# Reviewing a helical minibinder against YbeY

The starting design is a 79-residue minibinder that lays two helices across endoribonuclease YbeY from a Rhodospirillaceae bacterium.

Target: MADSIIIDISVDETLAEDVPDELLESVASLARCAWSWINKSEETAEISLLLTGDAHMRELNKIYRDQDRPTNVLSFVSEEVEAPKADNAPILLGDIVLAYGIIGEEAKRHGKTFADHICHMAVHGVLHLAGYDHETGAEAEKMRVLETEILAAAGIGDPYQNWIDGAA

Starting design: SSIEEAYERQIEEKEELLRRYFKRRRALYRQLKERRRAGADDPEVSARIADQARSLRDEINAVSREVVQLLEEMEAALQ

Co-folded model of the target and the binder:
Amino acid sequence: MADSIIIDISVDETLAEDVPDELLESVASLARCAWSWINKSEETAEISLLLTGDAHMRELNKIYRDQDRPTNVLSFVSEEVEAPKADNAPILLGDIVLAYGIIGEEAKRHGKTFADHICHMAVHGVLHLAGYDHETGAEAEKMRVLETEILAAAGIGDPYQNWIDGAA
Amino acid sequence: SSIEEAYERQIEEKEELLRRYFKRRRALYRQLKERRRAGADDPEVSARIADQARSLRDEINAVSREVVQLLEEMEAALQ
């Protein structure tokens, strides 16, 4: 069985903290698991994952989302993602950016390890690239169920059991 | 101040460039999607379009780092 996704993972040079190789491997592995869980295609997909600082994230979010504030995860989705209908080149799904500082603070606040939380954010990002969203309550529930199932398969506890989402 | 204004002008120019890169990258993704829907299966053409999208990702990251650097320099100069 060939790997059906290429994960191009990197750490931005502006991120001051050393990121252990083991963490990068875990993030890439969880992104791969997420894609495998939802993908019905035989075609290879490709995504990029960037771990970066909060200031860099804020600038990207400002330009891409027109929201001049940092966020924990940003996905640069293609306009529409569909499985290939023929033996074409790999599906270029898009990019996931993870804000290292914000994710760390969230992990502390919710009693999660950094590794578990950043892996959850990577899974969340992959689902976004695949076309899932959480605009409605039904969509949000479906996405949460998928995230929980994927994380459980990797031995990570239910992230929503202790999470107080939408301090709004 | 004239120092602040000089930095802000450079930042705005780079942010406008970023917006153009995001727009162009989105168009490349749309081209790839349209080729798949149409059954176009020349992998060399699709690979070239994908390479252009990857190159723009690298450019977006580089330019956005430059904006962050300019913001930091402006803060330091204004202290």

On the binder's first helix, Glu15, Leu18, Arg19 and Phe22 gather around target Ile63, while Tyr29 and Leu32 meet target loop residue Leu92. On the second, Arg54, Arg57 and Arg65 pair with acidic target residues, and Ser64 hydrogen-bonds to target His56. Every structure and binding effect described here is computed, not measured.

## 1. Ser46Thr

With Ser46Thr included, the binder is predicted to outbind the starting design, and this mutant becomes the current lead. Both side chains only graze target Ala89, and binder Glu15 and Arg65 shed some contact, so the interface does not explain the gain.

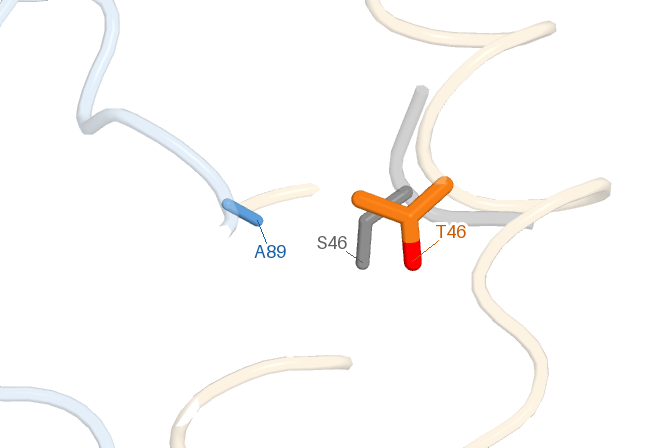
Ser46Thr near target Ala89, with the old side chain gray, the new one orange and target residues blue. The close-ups each come from a single predicted structure, whose polar contacts are dashed; the text follows the consensus of the predictions, so the two can differ.

## 2. Ser64Asn

The Ser64Asn change hurts predicted binding and is dropped. Asparagine keeps the hydrogen bond to target His56, adds one to its backbone and reaches target Glu59. However, binder Arg65 and Val68 stop resting against His56, suggesting that the larger side chain crowds this spot.

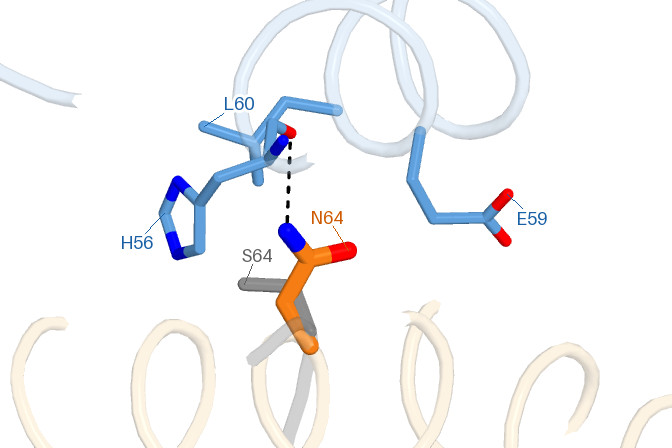
Ser64Asn with target His56, Glu59 and Leu60.

## 3. Glu15Lys and Leu32Tyr

Where Glu15Lys and Leu32Tyr are made, computed affinity falls sharply, and neither is kept. Lys15 gives up the salt bridge to target Lys62 and contact with Ile63, while Tyr32 extends to target Ala89 and Pro90. The charge reversal is a plausible cause, but is not isolated.

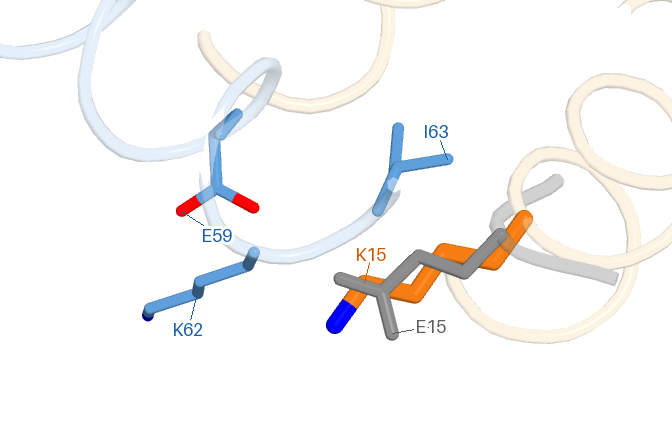
Glu15Lys with target Glu59, Lys62 and Ile63.

## 4. Phe22Ser and Arg25Ala

The Phe22Ser and Arg25Ala mutant's predicted affinity drops steeply, and it is discarded with no reliable placement on the target. In the current lead, Phe22 nestles against target Ile63, Tyr64 and Phe76, while Arg25 contacts Phe76 and pairs with Asp95. Losing either the aromatic cover or the charge pair could be responsible.

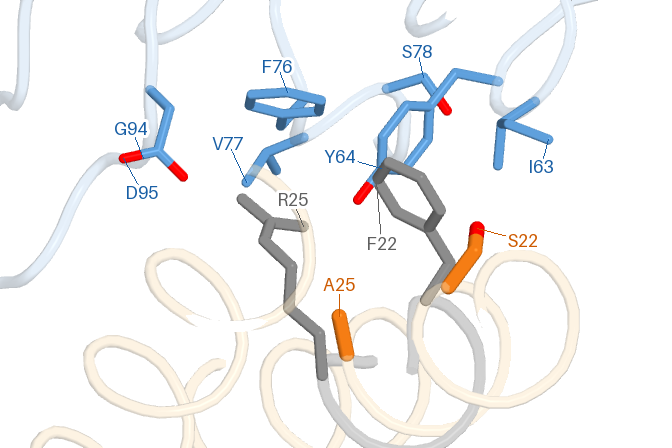
Phe22Ser and Arg25Ala with target Ile63, Tyr64, Phe76 and Asp95.

## 5. Arg19Val

After Arg19Val, the binder is expected to hold on far more loosely than the current lead, which stands. Arg19 lies against target Ile63, whereas the mutant has no dependable bound position. That contact hardly explains so large a loss; valine's weaker preference for helices may contribute.

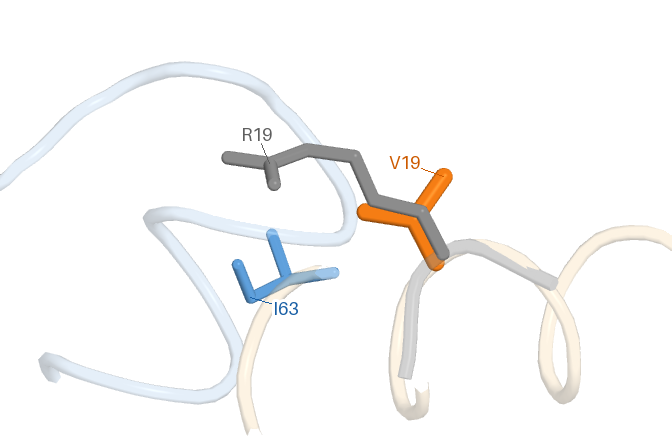
Arg19Val beside target Ile63, with the mutant overlaid on the earlier design's pose.

## 6. Arg54Gln and Val67Ala

When Arg54Gln and Val67Ala are applied, modelled binding weakens greatly, so both are rejected. Neutral Gln54 loses the salt bridge to target Glu46 and leans on Leu92 instead. Ala67 still touches target Glu59, making the lost charge pair the likelier, though unproven, cause.

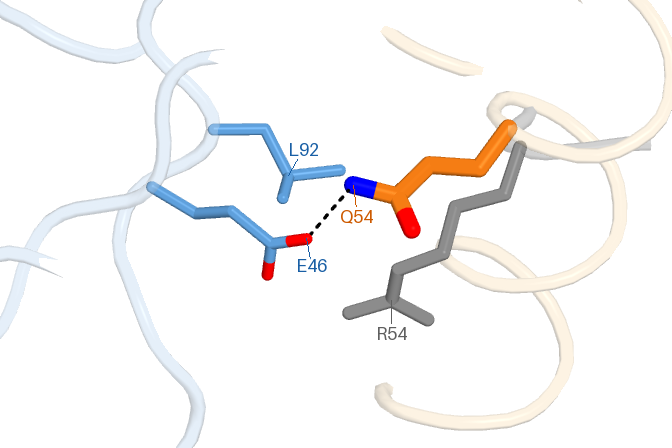
Arg54Gln with target Glu46 and Leu92.

## 7. Ala50Gln and Asn61Tyr

With Ala50Gln and Asn61Tyr included, the binder is predicted to outbind the current lead, and both are carried forward. Asn61 only skims the target, but Tyr61 settles against target Leu50, Leu60, Phe76 and Val97, a hydrophobic surface suited to an aromatic ring. Gln50 keeps contact with target Leu92 and adds hydrogen bonds to Glu80 and the Pro90 backbone. Either substitution could contribute.

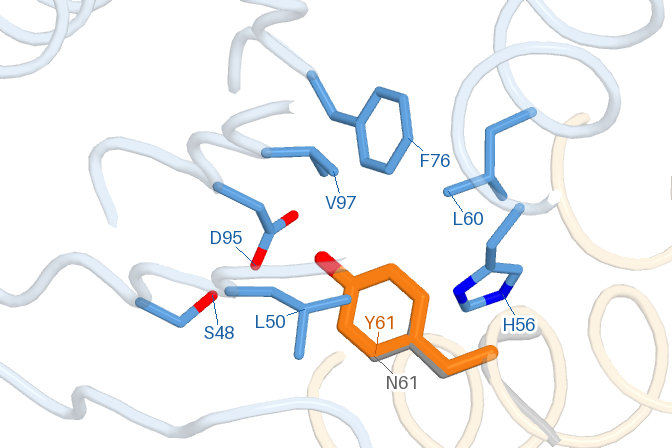
Asn61Tyr among target Leu50, His56, Leu60, Phe76 and Val97.

## 8. Tyr29Ala and Lys33Arg

The Tyr29Ala and Lys33Arg changes are neutral for predicted binding and are not retained. Ala29 still meets target Ser78 but loses Leu92. Arg33 trades target Glu79 for Glu80 and hydrogen-bonds to the Ser78 backbone. Binder Arg25 also gains hydrogen bonds to the target backbone, perhaps offsetting the missing ring.

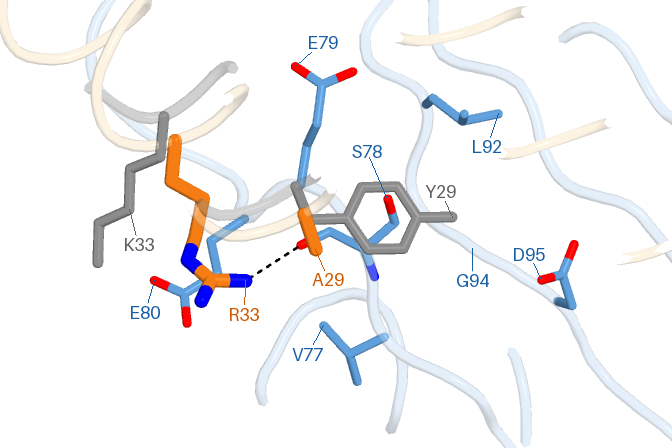
Tyr29Ala and Lys33Arg with target Ser78, Glu79, Glu80 and Leu92.

## 9. Leu18Val and Tyr29Ala

Where Leu18Val and Tyr29Ala are made, computed affinity is preserved, leaving the current lead in place. Val18 still reaches target Ile63, and Ala29 exchanges target Ser78 and Leu92 for Glu79. The tyrosine again appears dispensable. Binder Arg19 also loses Ile63, so that contact alone seems inessential.

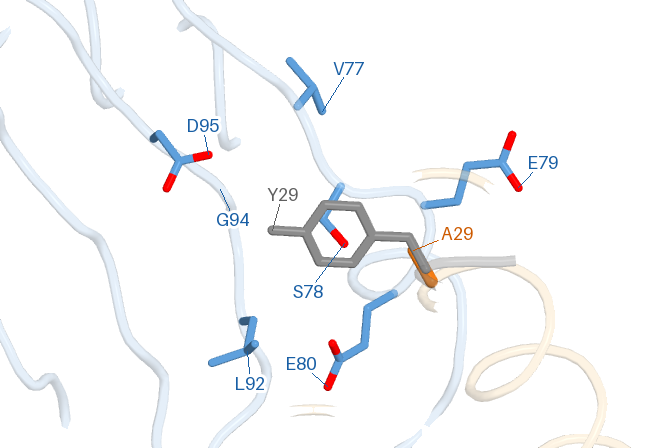
Tyr29Ala with target Ser78, Glu79 and Leu92.

## 10. Glu15Asp and Ser64Ala

The Glu15Asp and Ser64Ala mutant's predicted affinity is maintained, and the current lead stays. Asp15 preserves the salt bridge to target Lys62 and contact with Ile63. Ala64 sits against target Glu59 and Leu60 without the hydrogen bond to His56, suggesting that small size matters more here than polarity.

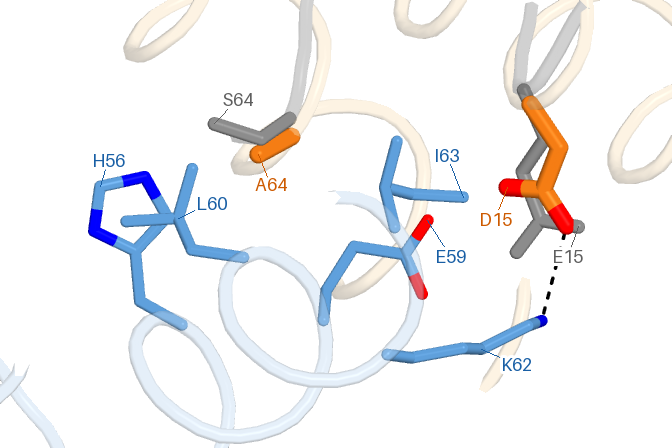
Glu15Asp and Ser64Ala with target His56, Glu59, Leu60, Lys62 and Ile63.

## 11. Asp41Asn and Ile60Pro

After Asp41Asn and Ile60Pro, the binder is expected to hold on more loosely, and both are dropped. Binder loop residue 41 loses its faint contact with target Ala86 and Asp87. Pro60, like isoleucine, only brushes target Leu60, but proline may distort the second helix: binder Arg57, Tyr61 and Val68 all lose contacts.

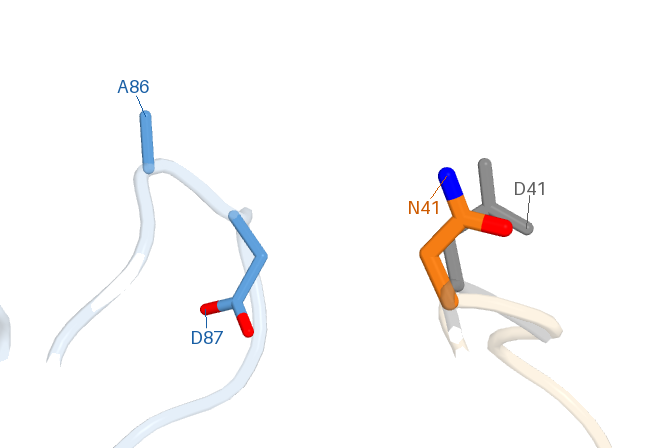
Asp41Asn near target Ala86 and Asp87.

## 12. Arg57Tyr

When Arg57Tyr is applied, modelled binding persists essentially unchanged, and arginine stays. Tyr57 forfeits the salt bridge to target Asp8 but meets Phe76 and remains against Asp95. Binder Tyr61 exchanges target Leu60 and Phe76 for a hydrogen bond to Asp12. These gains and losses may balance.

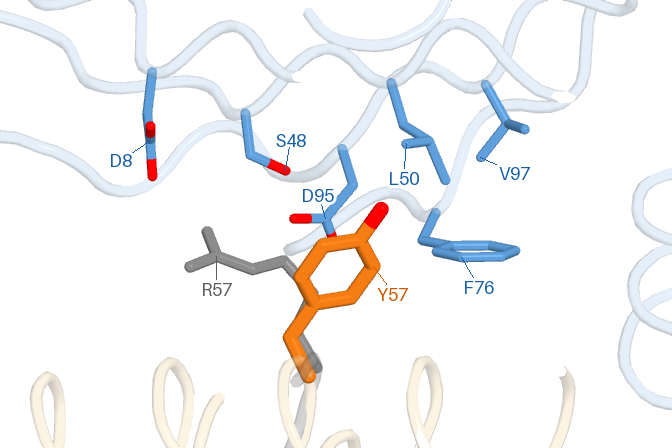
Arg57Tyr with target Asp8, Ser48, Phe76 and Asp95.

## 13. Thr46Ile

With Thr46Ile included, the binder is predicted to track the current lead closely, so threonine remains. Thr46 now hydrogen-bonds to target Asp87, whereas isoleucine only grazes Asp87 and Ala89. That bond therefore seems unimportant, and the branched shape both side chains share may matter more.

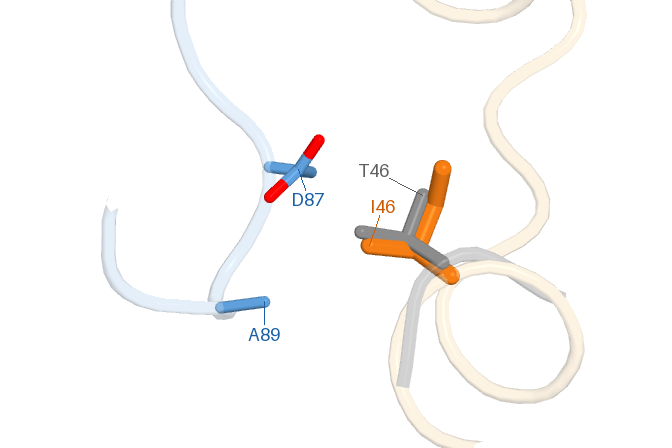
Thr46Ile with target Asp87 and Ala89.

## 14. Gln50Ala and Ser64Thr

The Gln50Ala and Ser64Thr changes are neutral for predicted binding and are not adopted. Ala50 loses the hydrogen bonds to target Glu80 and Pro90, while compact Thr64 fits against target His56, Glu59 and Leu60. This hints that Tyr61 supplied most of the earlier gain, although Thr64 could mask a loss.

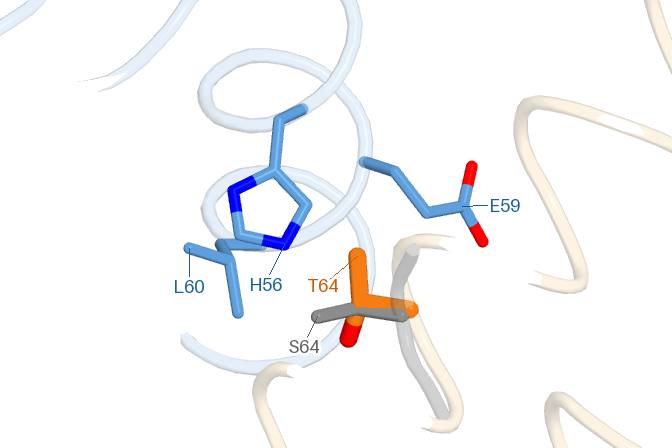
Ser64Thr with target His56, Glu59 and Leu60.

## 15. Leu71Val

Where Leu71Val is made, computed affinity is preserved, and the current lead stands. Leu71 only brushes target Glu59, and valine makes no lasting contact. At this edge of the interface there is probably little to lose.

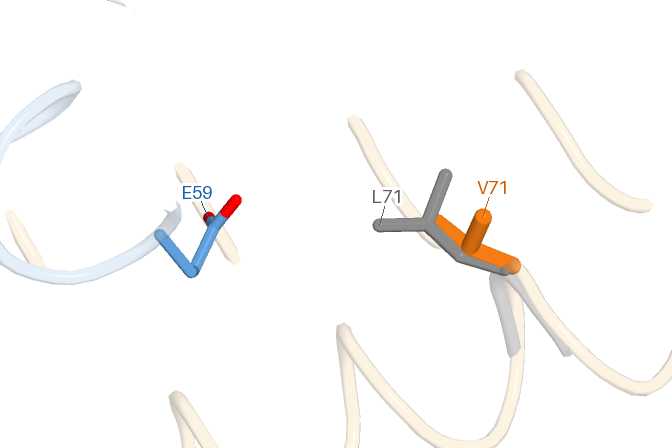
Leu71Val near target Glu59.

## 16. Leu18Phe and Lys33Glu

The Leu18Phe and Lys33Glu mutant's predicted affinity decreases, and it is set aside. Phe18 extends beyond target Ile63 to Leu60 and Tyr64, but binder Arg19 and Phe22 lose Ile63. Glu33 puts a negative charge beside target Glu79. Crowding, repulsion or both could account for the decline.

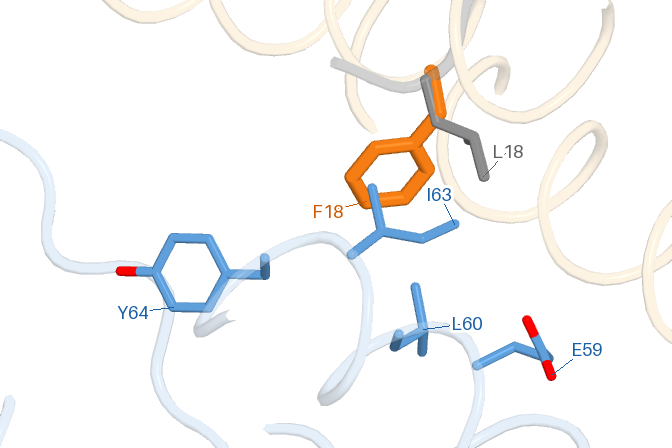
Leu18Phe with target Glu59, Leu60, Ile63 and Tyr64.

## 17. Gln50Ala and Ala53Val

After Gln50Ala and Ala53Val, the binder is expected to hold on about as tightly as the current lead, so neither is kept. Ala50 again loses the hydrogen bonds and nearly leaves target Leu92, which Val53 now contacts more fully than alanine does. Gln50 again looks replaceable, though valine may compensate.

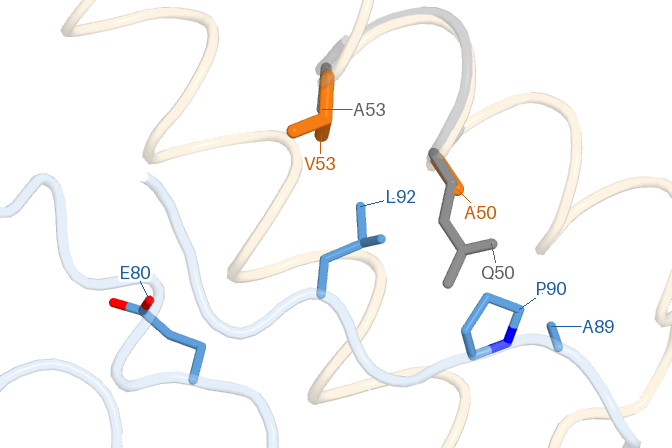
Gln50Ala and Ala53Val with target Glu80, Ala89, Pro90 and Leu92.

## The final design and what YbeY favors

The best design is mutant 7, which carries Ser46Thr, Ala50Gln and Asn61Tyr. It has a confidently modelled interface and is predicted to bind far better than the starting design.

Final design: SSIEEAYERQIEEKEELLRRYFKRRRALYRQLKERRRAGADDPEVTARIQDQARSLRDEIYAVSREVVQLLEEMEAALQ

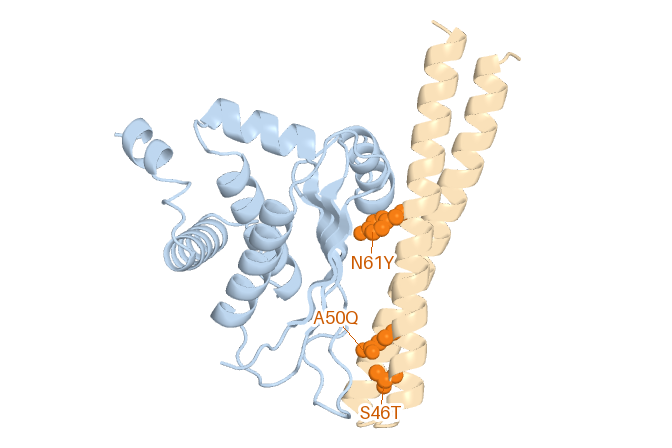
The final complex, with the target pale blue, the binder pale orange and side chains that differ from the start as orange spheres.

The predictions favor aromatic cover on the target's hydrophobic surface: binder Tyr61 against target Leu50, Leu60, Phe76 and Val97, and binder Phe22 against target Ile63, Tyr64 and Phe76. Around these, they favor an acidic binder residue 15 facing target Lys62, and arginines at binder positions 25 and 54 facing target Asp95 and Glu46. All these preferences are inferred from paired substitutions. Single substitutions support keeping binder Arg19 and using threonine or isoleucine at 46, for reasons the contacts leave unclear.

Binder position 64 appears to suit serine, alanine or threonine, and position 18 a modest aliphatic side chain. Positions 29, 50, 57 and 71 tolerate the alternatives tried. The predictions disfavor Val19 and Asn64 and, less certainly, proline within the second helix, a bulky ring at 18, a positive charge at 15 and a negative charge at 33, beside the target's acidic loop.